# A helical minibinder on a DUF1795 protein

The starting design is a 75-residue minibinder that sits against a DUF1795 domain-containing protein from a Spirochaetaceae bacterium.

Target sequence: MNTDNGFEEEVQRYLLAELGVALHVPSLWEVASSETGTLAAYADAAFFAPAEYGYRSSVVFSRELLVPSNPEQFEELIEGVLAAMQDSPGIEIIGSGRASQNSMPAWILRYRRTRAGHPHNYEQLLVLVVTDMMRGTMLHIDASTISPLAERHLPLLMRILNSLEPARTSPE

Starting design: SEELERLRRELEREFARFERAEDRGFGALTDRIVEEFADALLRAYQELPELFERMKPYRLVLAQLNPERVAEAAR

This is the structural model for those sequences.
């Protein structure tokens, strides 16, 4: 068992320098960045599992600027997101909670999404993590899998997310 | 060009539709509106950089509501 990161499989560390963070992701997963192809239209970074059941579980990053610069504004943002999700047909909120991600204030939302014409429910995690409260920098992370994979992949997605840490660039 | 200005007007109209729905809450963001926004976002990324910058903050809503579109873009 690899005890360094709590993973049960081989992982690689990725530095997302423009997002100010690093994380560990299974070695067999494919990394995509906003600098290539059409992904940049939709995300700043993304990681995809090998396909199973015609689906690739994923972790998708979007950087937000001009977001909470203090804890009260972060709470207001969280309340707004939750209210919007509660009003959405086909979305079932399973749970939410505050977290601290290596000293970065965070909020995590666990939800299920049903879409017409799709063979499996989506099992998803939304994470808001403040990477720099003074500058008001935040990451929006959506991690997703499907019901047939959820027993194996939800714990894996949580381990990936829990590995998130601030990345320092300190040229001295 | 005349083609680029027509495209801009078309994409701005689709973006405005998405914005109005988002202001009313996620329940107003139908699958059709979300798919049209995803198409418009891609076209703006490819053709209209300044419009893309205006649309860019809404990528997080797209990822929440249509993660398959993000996966398709990564293939």
């Amino acid at each position: 068992m690899n005890t360094d990161n709590g993973f049960e499989e081989e992982v690689q560390r990725y530095l997302l320098a423009e997002l100010g963070v690093a994380l560990h992701v299974p070695s067999l997963w494919e990394v995509a960045s906003s600098e290539t192809g059409t992904l940049a239209a939709y995300a700043d970074a993304a990681f995809f599992a090998p396909a199973e059941y015609g689906y690739r579980s994923s972790v998708v990053f979007s950087r937000e600027l001009l977001v909470p610069s203090n804890p009260e504004q972060f709470e207001e943002l969280i309340e707004g997101v939750l209210a919007a999700m509660q009003d959405s047909p086909g979305i079932e909120i399973i749970g939410s909670g505050r977290a601290s991600q290596n000293s970065m204030p965070a909020w995590i939302l666990r939800y299920r999404r049903t879409r017409a014409g799709h063979p499996h429910n989506y099992e998803q995690l939304l994470v808001l993590v403040v990477t720099d409260m003074m500058r008001g920098t935040m990451l929006h992370i959506d991690a997703s899998t499907i019901s047939p994979l959820a027993e194996r992949h939800l714990p894996l997605l949580m381990r990936i997310l829990n590995s998130l840490e601030p990345a320092r660039t300190s040229p001295e | 060009s005349e083609e680029l200005e027509r495209l801009r007007r078309e994409l701005e109209r689709e973006f405005a539709r998405f914005e109005r729905a988002e202001d009313r809450g996620f329940g107003a963001l139908t699958d059709r509106i979300v798919e049209e926004f995803a198409d418009a976002l891609l076209r703006a990324y490819q053709e209209l950089p300044e419009l893309f910058e205006r649309m860019k903050p809404y990528r997080l809503v797209l990822a929440q509501l249509n993660p398959e579109r993000v996966a398709e873009a990564a293939r």

Binder helices 2 and 3 meet the target's short helix around Ala41 and Tyr42. Helices 3 and 4 extend across the target's strands, and their junction lies beside target Arg113 and Arg115. All structures and binding effects here, however believable, are computed rather than measured.

Substitutions are always in the binder. Each variant is built on and compared with the reference, the best design so far.

## Helices 2 to 4, the target's strands and its Arg115 loop

Does p.Leu60Met + p.Ala63Leu + p.Glu68Tyr hurt or help binding?

Result: It hurts predicted binding greatly. In the reference, binder Leu60 rests on target His140, Ala63 grazes target Gln124 and Asp142, and Glu68 makes a salt bridge to target Arg115 and a hydrogen bond to Tyr122. The variant cannot be placed reliably. Lost charge or added bulk could matter, but no substitution is isolated.

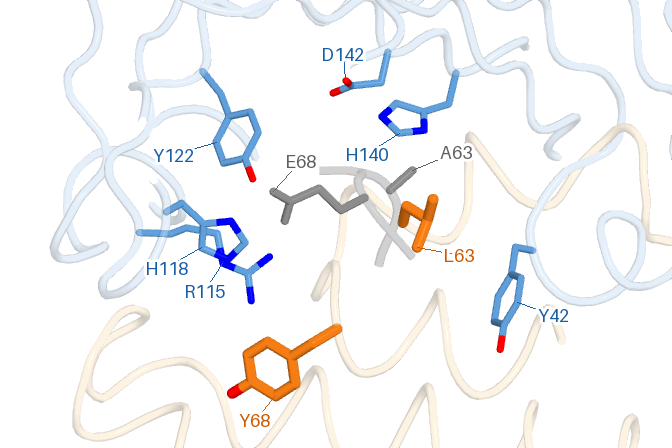
The p.Ala63Leu + p.Glu68Tyr sites overlaid on the earlier pose, with old side chains gray, new ones orange, and target residues including Arg115, Tyr122 and Asp142 blue. Each close-up shows one of several predicted models, with close polar atoms joined by dashes; the discussion ignores those that don't recur across predictions.

Should p.Leu65Phe be considered a gain-of-binding variant?

Result: No, it is predicted to lose binding heavily. Binder Leu65, in helix 3, lies against target Arg113 and shares a backbone hydrogen bond with it. No dependable pose emerges with phenylalanine, whose rigid ring may be too bulky here.

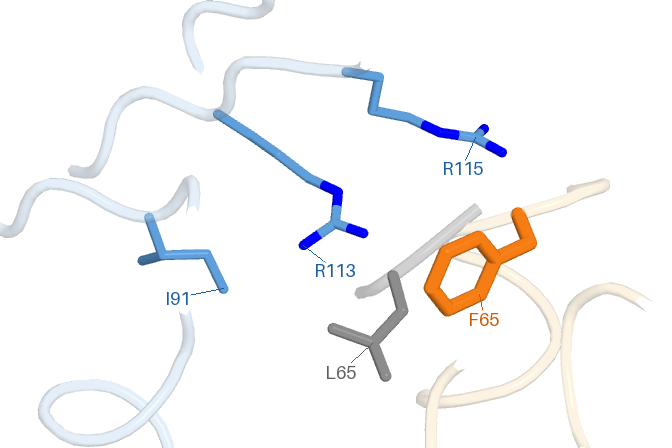
p.Leu65Phe overlaid on the earlier pose, near target Ile91, Arg113 and Arg115.

Is it true that p.Pro67Met would impair recognition of the target?

Result: True, modelled recognition is severely impaired. Binder Pro67 begins helix 4 and just brushes target Ser144. With methionine the placement becomes uncertain, perhaps because proline's compact, rigid ring helps set this junction.

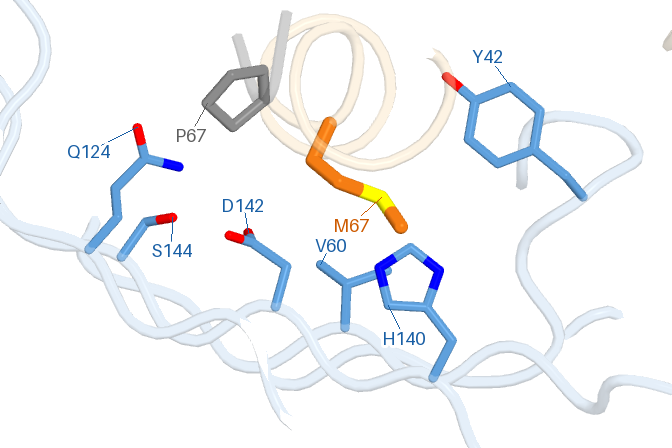
p.Pro67Met among target residues including Gln124, Asp142 and Ser144.

If we make p.Ala63Lys, do we lose affinity?

Result: Yes, predicted affinity falls sharply. Binder Ala63 points from helix 3 toward target Gln124 and Asp142. Although lysine could in principle pair with the aspartate, it yields no trustworthy pose, suggesting too little room for a long, charged side chain.

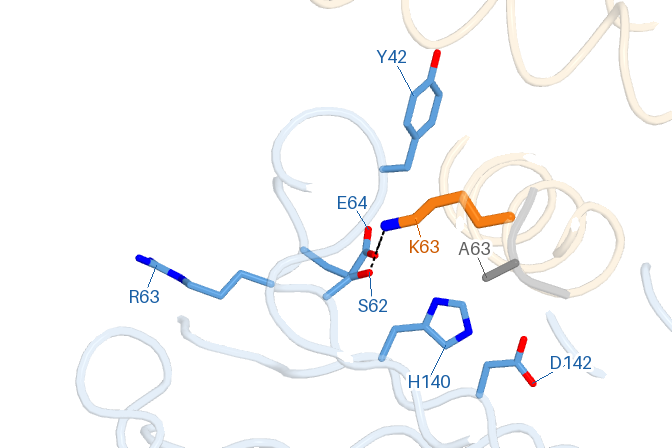
p.Ala63Lys near target Tyr42, Glu64, His140 and Asp142.

How does p.Asp31Asn stack up against the reference?

Result: Far behind it in predicted binding. Binder Asp31, in helix 2, has only marginal contact with target Arg115, yet the variant has no reliable placement. Asparagine keeps the size and removes the charge, so attraction to the arginine may matter.

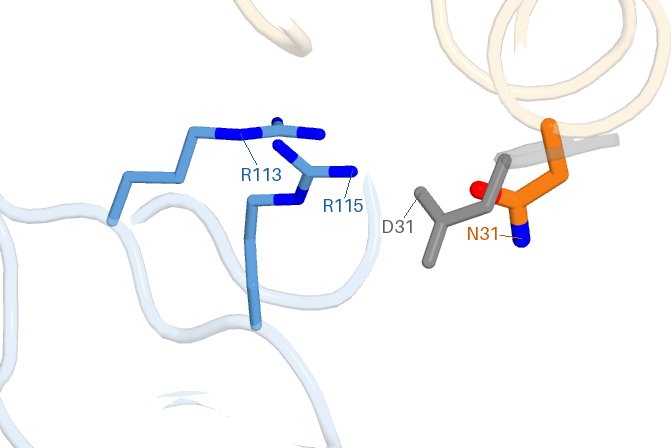
p.Asp31Asn overlaid on the earlier pose, beside target Arg113 and Arg115.

Can p.Leu62Ile + p.Ala63Val + p.Asn66Glu out-bind the reference?

Result: Yes, by a wide predicted margin, and it becomes the reference. Binder Ile62 keeps leucine's contact with target Tyr42, Val63 settles against target Val60 and Asp142, and Glu66 replaces a hydrogen bond to target Arg115 with a salt bridge. Binder Gly27 and Ala73 also gain backbone hydrogen bonds to target Asp87 and Thr38, respectively. Closer packing and charge pairing may both contribute, but no single substitution can take the credit.

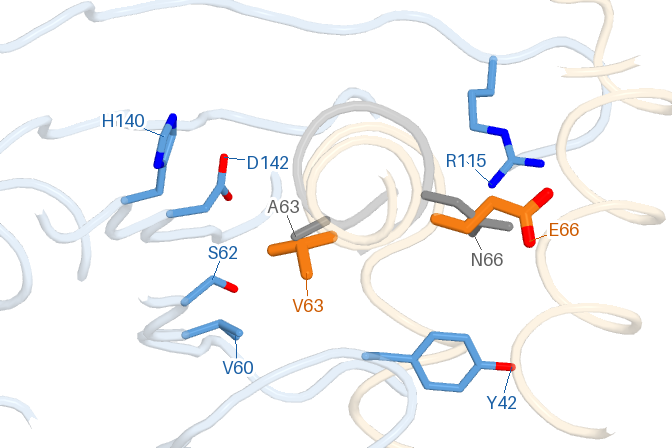
p.Ala63Val + p.Asn66Glu with target Tyr42, Val60, Arg115 and Asp142.

## Helix 3 beside target Arg113 and Val60

On this new reference, does p.Leu65Phe hurt or help?

Result: It hurts modelled binding. The ring keeps leucine's contacts with target Arg113 and reaches target Ile91, while a backbone hydrogen bond to target Arg115 appears. Elsewhere, binder Gly27 loses its bonds to target Asp87. Extra local contact evidently need not improve the whole fit.

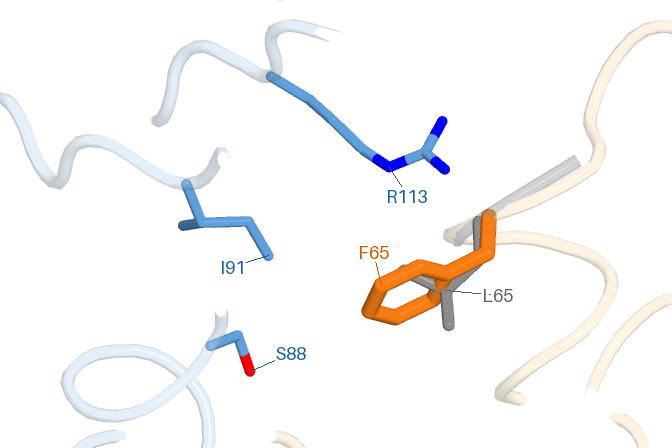
p.Leu65Phe beside target Ser88, Ile91 and Arg113.

Does p.Leu65Ala count as a gain-of-binding variant?

Result: Yes, it gains predicted binding and is carried forward. Alanine gives up leucine's hold on target Arg113, only skimming that residue, Arg115 and Tyr122. Binder Gly27 loses its bonds here too, so their loss alone cannot explain the phenylalanine outcome. The contacts do not account for this gain, though relief of crowding would fit.

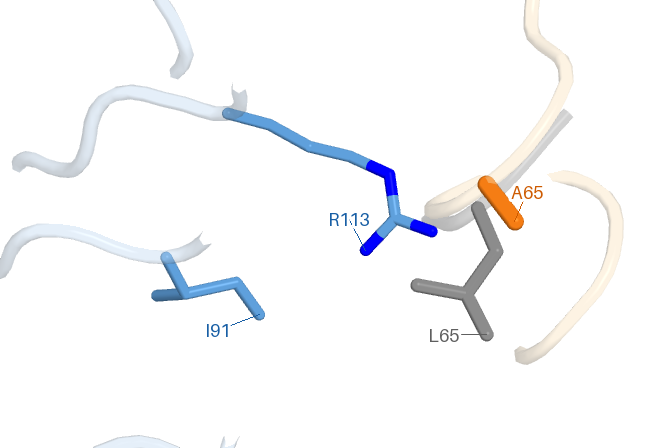
p.Leu65Ala beside target Ile91 and Arg113.

Is it true that p.Val63Ala would impair recognition?

Result: Not true; predicted recognition stays about steady, and the reference keeps valine. Alanine meets the same target residues, Val60 and Asp142, and binder Ala65 gains a backbone hydrogen bond to target Arg115. Valine's extra methyl groups appear dispensable in this setting.

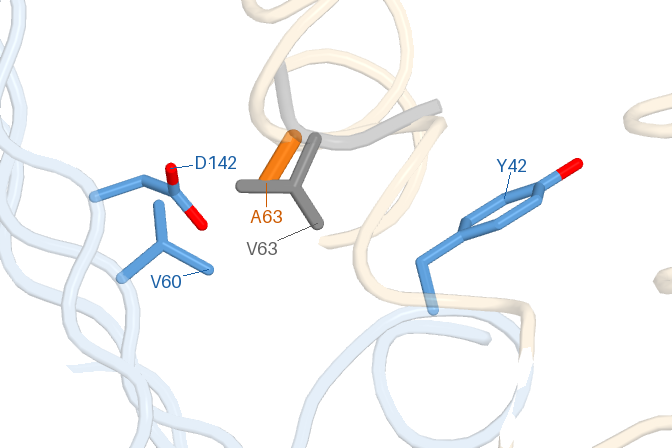
p.Val63Ala with target Tyr42, Val60 and Asp142.

## The binder's outer contacts

If we make p.Phe26Gln + p.Ala74Tyr + p.Arg75Tyr, do we lose affinity?

Result: Yes, computed affinity drops steeply. Binder loop residue Phe26 lies against target Ser88 and Ile91, whereas glutamine scarcely reaches target Asp87. At the binder's tail, Tyr74 keeps alanine's contact with target Phe48 and adds Glu30 and Ala32, while Tyr75 trades a faint touch on target Gly37 for hydrogen bonds to Glu30 and Arg56. However, binder Glu68 loses its packing against target Tyr55 and Tyr122, and Ala73 loses a hydrogen bond to target Thr38. Helix 4 may be displaced, but the substitutions' effects cannot be separated.

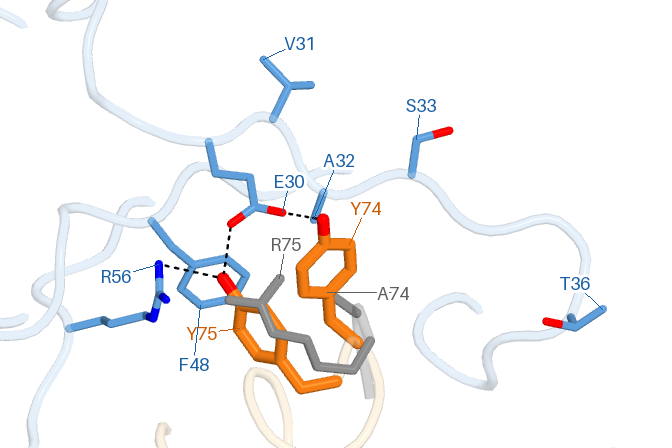
p.Ala74Tyr + p.Arg75Tyr near target Glu30, Ala32, Phe48 and Arg56.

How does p.Asp31Ser compare with the reference on binding?

Result: It is predicted to fall far behind. In this reference, binder Asp31 forms a salt bridge with target Arg115; with serine, no convincing pose is found. Both neutral replacements fare badly, which points to a need for the negative charge.

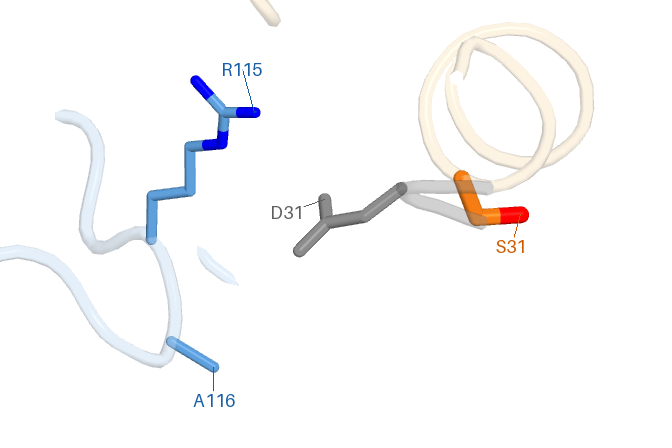
p.Asp31Ser overlaid on the earlier pose, beside target Arg115 and Ala116.

## The target's strand face and the binder's flanking loops

Can p.Leu60His out-bind the reference?

Result: Yes, it is expected to, and it becomes the reference. Like leucine, histidine leans on target His140. Nearby in helix 3, binder Gln64 gains hydrogen bonds to target His140 and Asp142, and Arg59 gains contact with target Ala41, although binder Glu35 loses a salt bridge to target Arg115. A polar ring may suit this polar patch better than a greasy side chain.

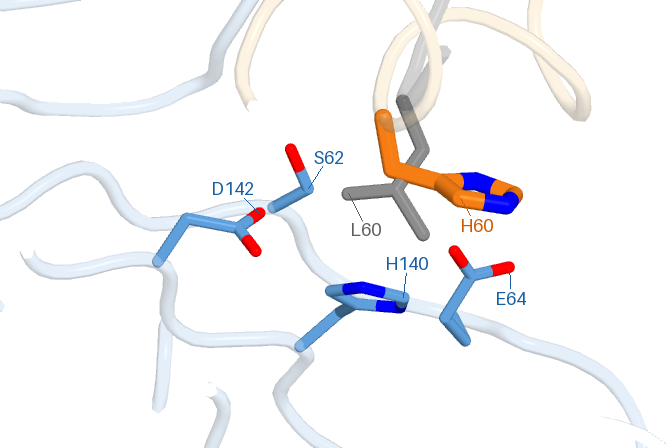
p.Leu60His with target Ser62, Glu64, His140 and Asp142.

Does p.Phe26Tyr + p.Glu66Asp + p.Ala73Gly help or hurt?

Result: It badly hurts predicted binding. Binder Tyr26 keeps contact with target Ser88 and adds Ala84, but the shorter Asp66 loses glutamate's light touch on target Arg115. Binder Gly73 retains the backbone hydrogen bonds while losing alanine's contact with target Tyr42, and binder Arg59 slips off target Ala41. Glycine may also loosen helix 4, though the responsible substitution remains unclear.

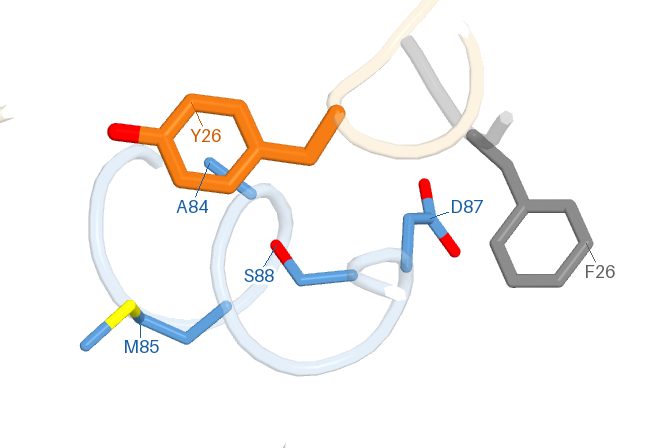
p.Phe26Tyr near target Ala84 and Ser88, with the old binder overlaid on the new pose.

With binder His60 in place, is p.Val63Ala a gain-of-binding variant?

Result: No, the predicted effect is about neutral, and valine stays. Alanine still meets target Val60 and Asp142 but no longer Tyr42, and binder Arg59 loses contact with target Ala41. Those losses seem to cost little.

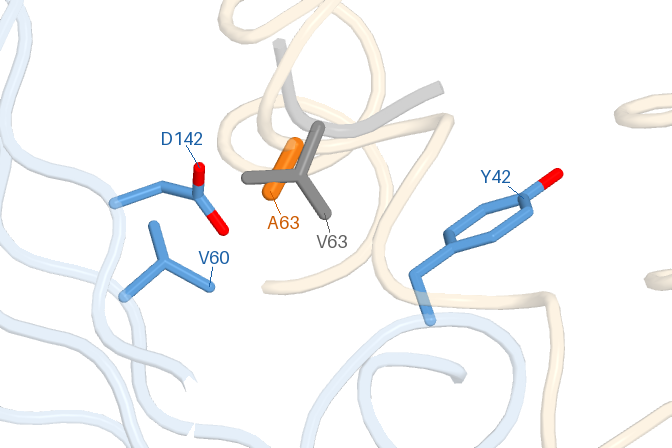
p.Val63Ala facing target Tyr42, Val60 and Asp142.

Is it true that p.Glu66Asn would impair recognition?

Result: Not true; modelled recognition holds roughly steady, and glutamate is retained. Binder Glu66 only grazes target Arg115 in this reference, whereas asparagine lies against it and forms a hydrogen bond. Binder Glu35 regains its salt bridge to that arginine, and binder Arg69 gains a hydrogen bond to target Tyr42. Charge at this loop position appears optional.

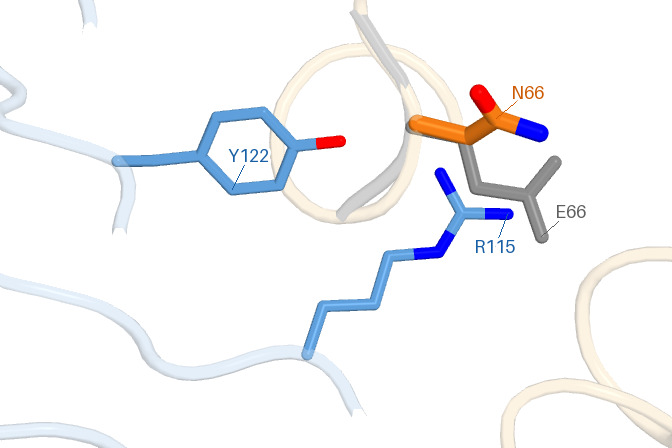
p.Glu66Asn beside target Arg115 and Tyr122.

## Helix 1, the Phe26 loop and the helix 3–4 junction

If we make p.Phe15Leu + p.Arg20Glu + p.Val63Ala, do we lose affinity?

Result: Yes, expected affinity falls a long way. Binder Phe15 and Arg20, in helix 1, have no lasting target contact, while Val63 faces target Tyr42, Val60 and Asp142. The variant's placement is uncertain. Since p.Val63Ala alone is neutral, the helix 1 substitutions are the likelier cause, perhaps by disturbing the binder's fold.

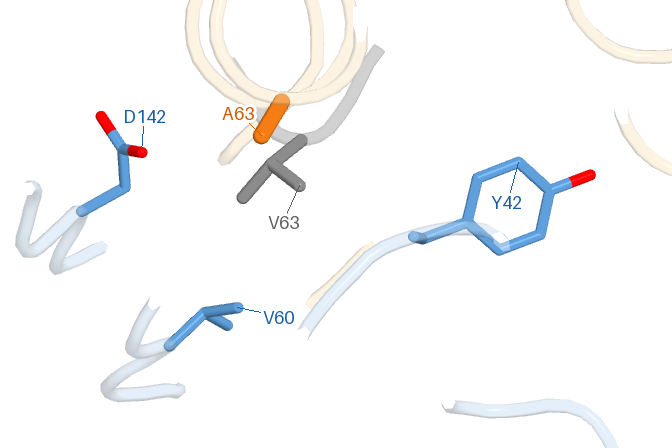
p.Val63Ala overlaid on the earlier pose, with target Tyr42, Val60 and Asp142.

How does p.Phe26Trp + p.Ala65Pro + p.Pro67Asp stack up against the reference?

Result: Far behind it in predicted binding, and in a different pose. Binder residue 26 leaves target Ser88 for Glu30, Ala32, Thr38 and Phe48. Binder Pro65 meets target Ala116 instead of skimming the arginines, and Asp67 loses proline's contacts with target Tyr122 and Ser144. Moving the proline may reshape the junction, but tryptophan could also drive the shift.

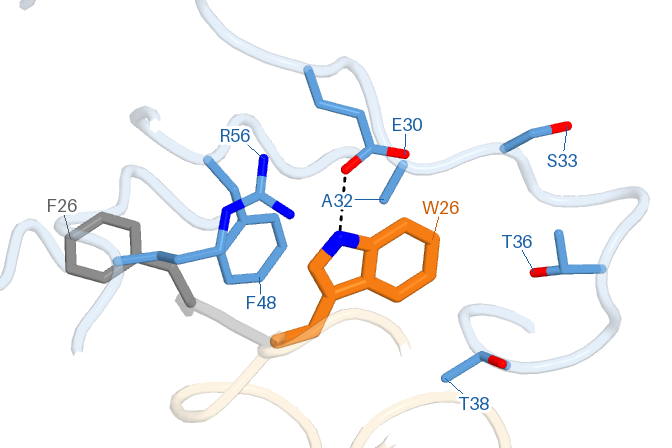
p.Phe26Trp near target Glu30, Ala32, Thr38 and Phe48, with the old binder overlaid on the new pose.

## The whole interface

The best design carries p.Leu60His + p.Leu62Ile + p.Ala63Val + p.Leu65Ala + p.Asn66Glu. Its predicted binding is far better than the starting design's, and its interface is modelled with confidence.

Final design: SEELERLRRELEREFARFERAEDRGFGALTDRIVEEFADALLRAYQELPELFERMKPYRHVIVQAEPERVAEAAR

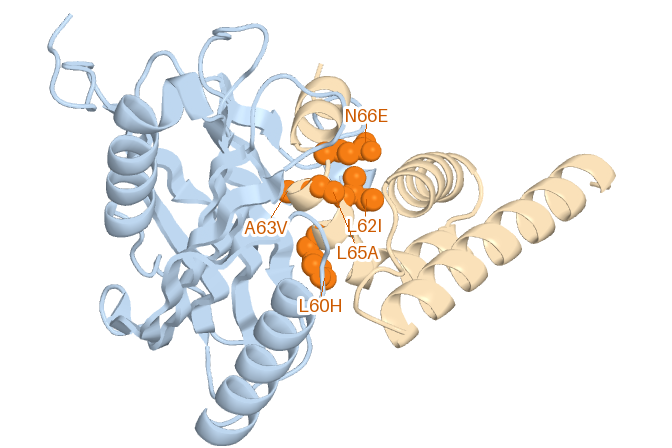
The final complex, with the target pale blue, the binder pale orange, and side chains that differ from the start as orange spheres.

The predictions favor a binder that surrounds target Tyr42 with nonpolar side chains, here Leu41, Ile62, Val63 and Ala73. Polar links flank this patch: binder Arg59 pairs with target Asp44, Gln64 with target His140 and Asp142, and Glu68 with target Arg115 and Tyr122. Most of these roles are read from the modelled structure and are not tested singly.

Single substitutions in the binder favor aspartate at 31, histidine at 60, a small alanine or valine at 63, alanine at 65 and proline at 67, with either glutamate or asparagine at 66. The predictions argue against neutralizing Asp31, putting a long charged residue at 63, or placing a bulky ring at 65. Less directly, the combined variants caution against disturbing helix 1, Phe26, Glu68 or the small residues of helix 4, even when new contacts appear elsewhere.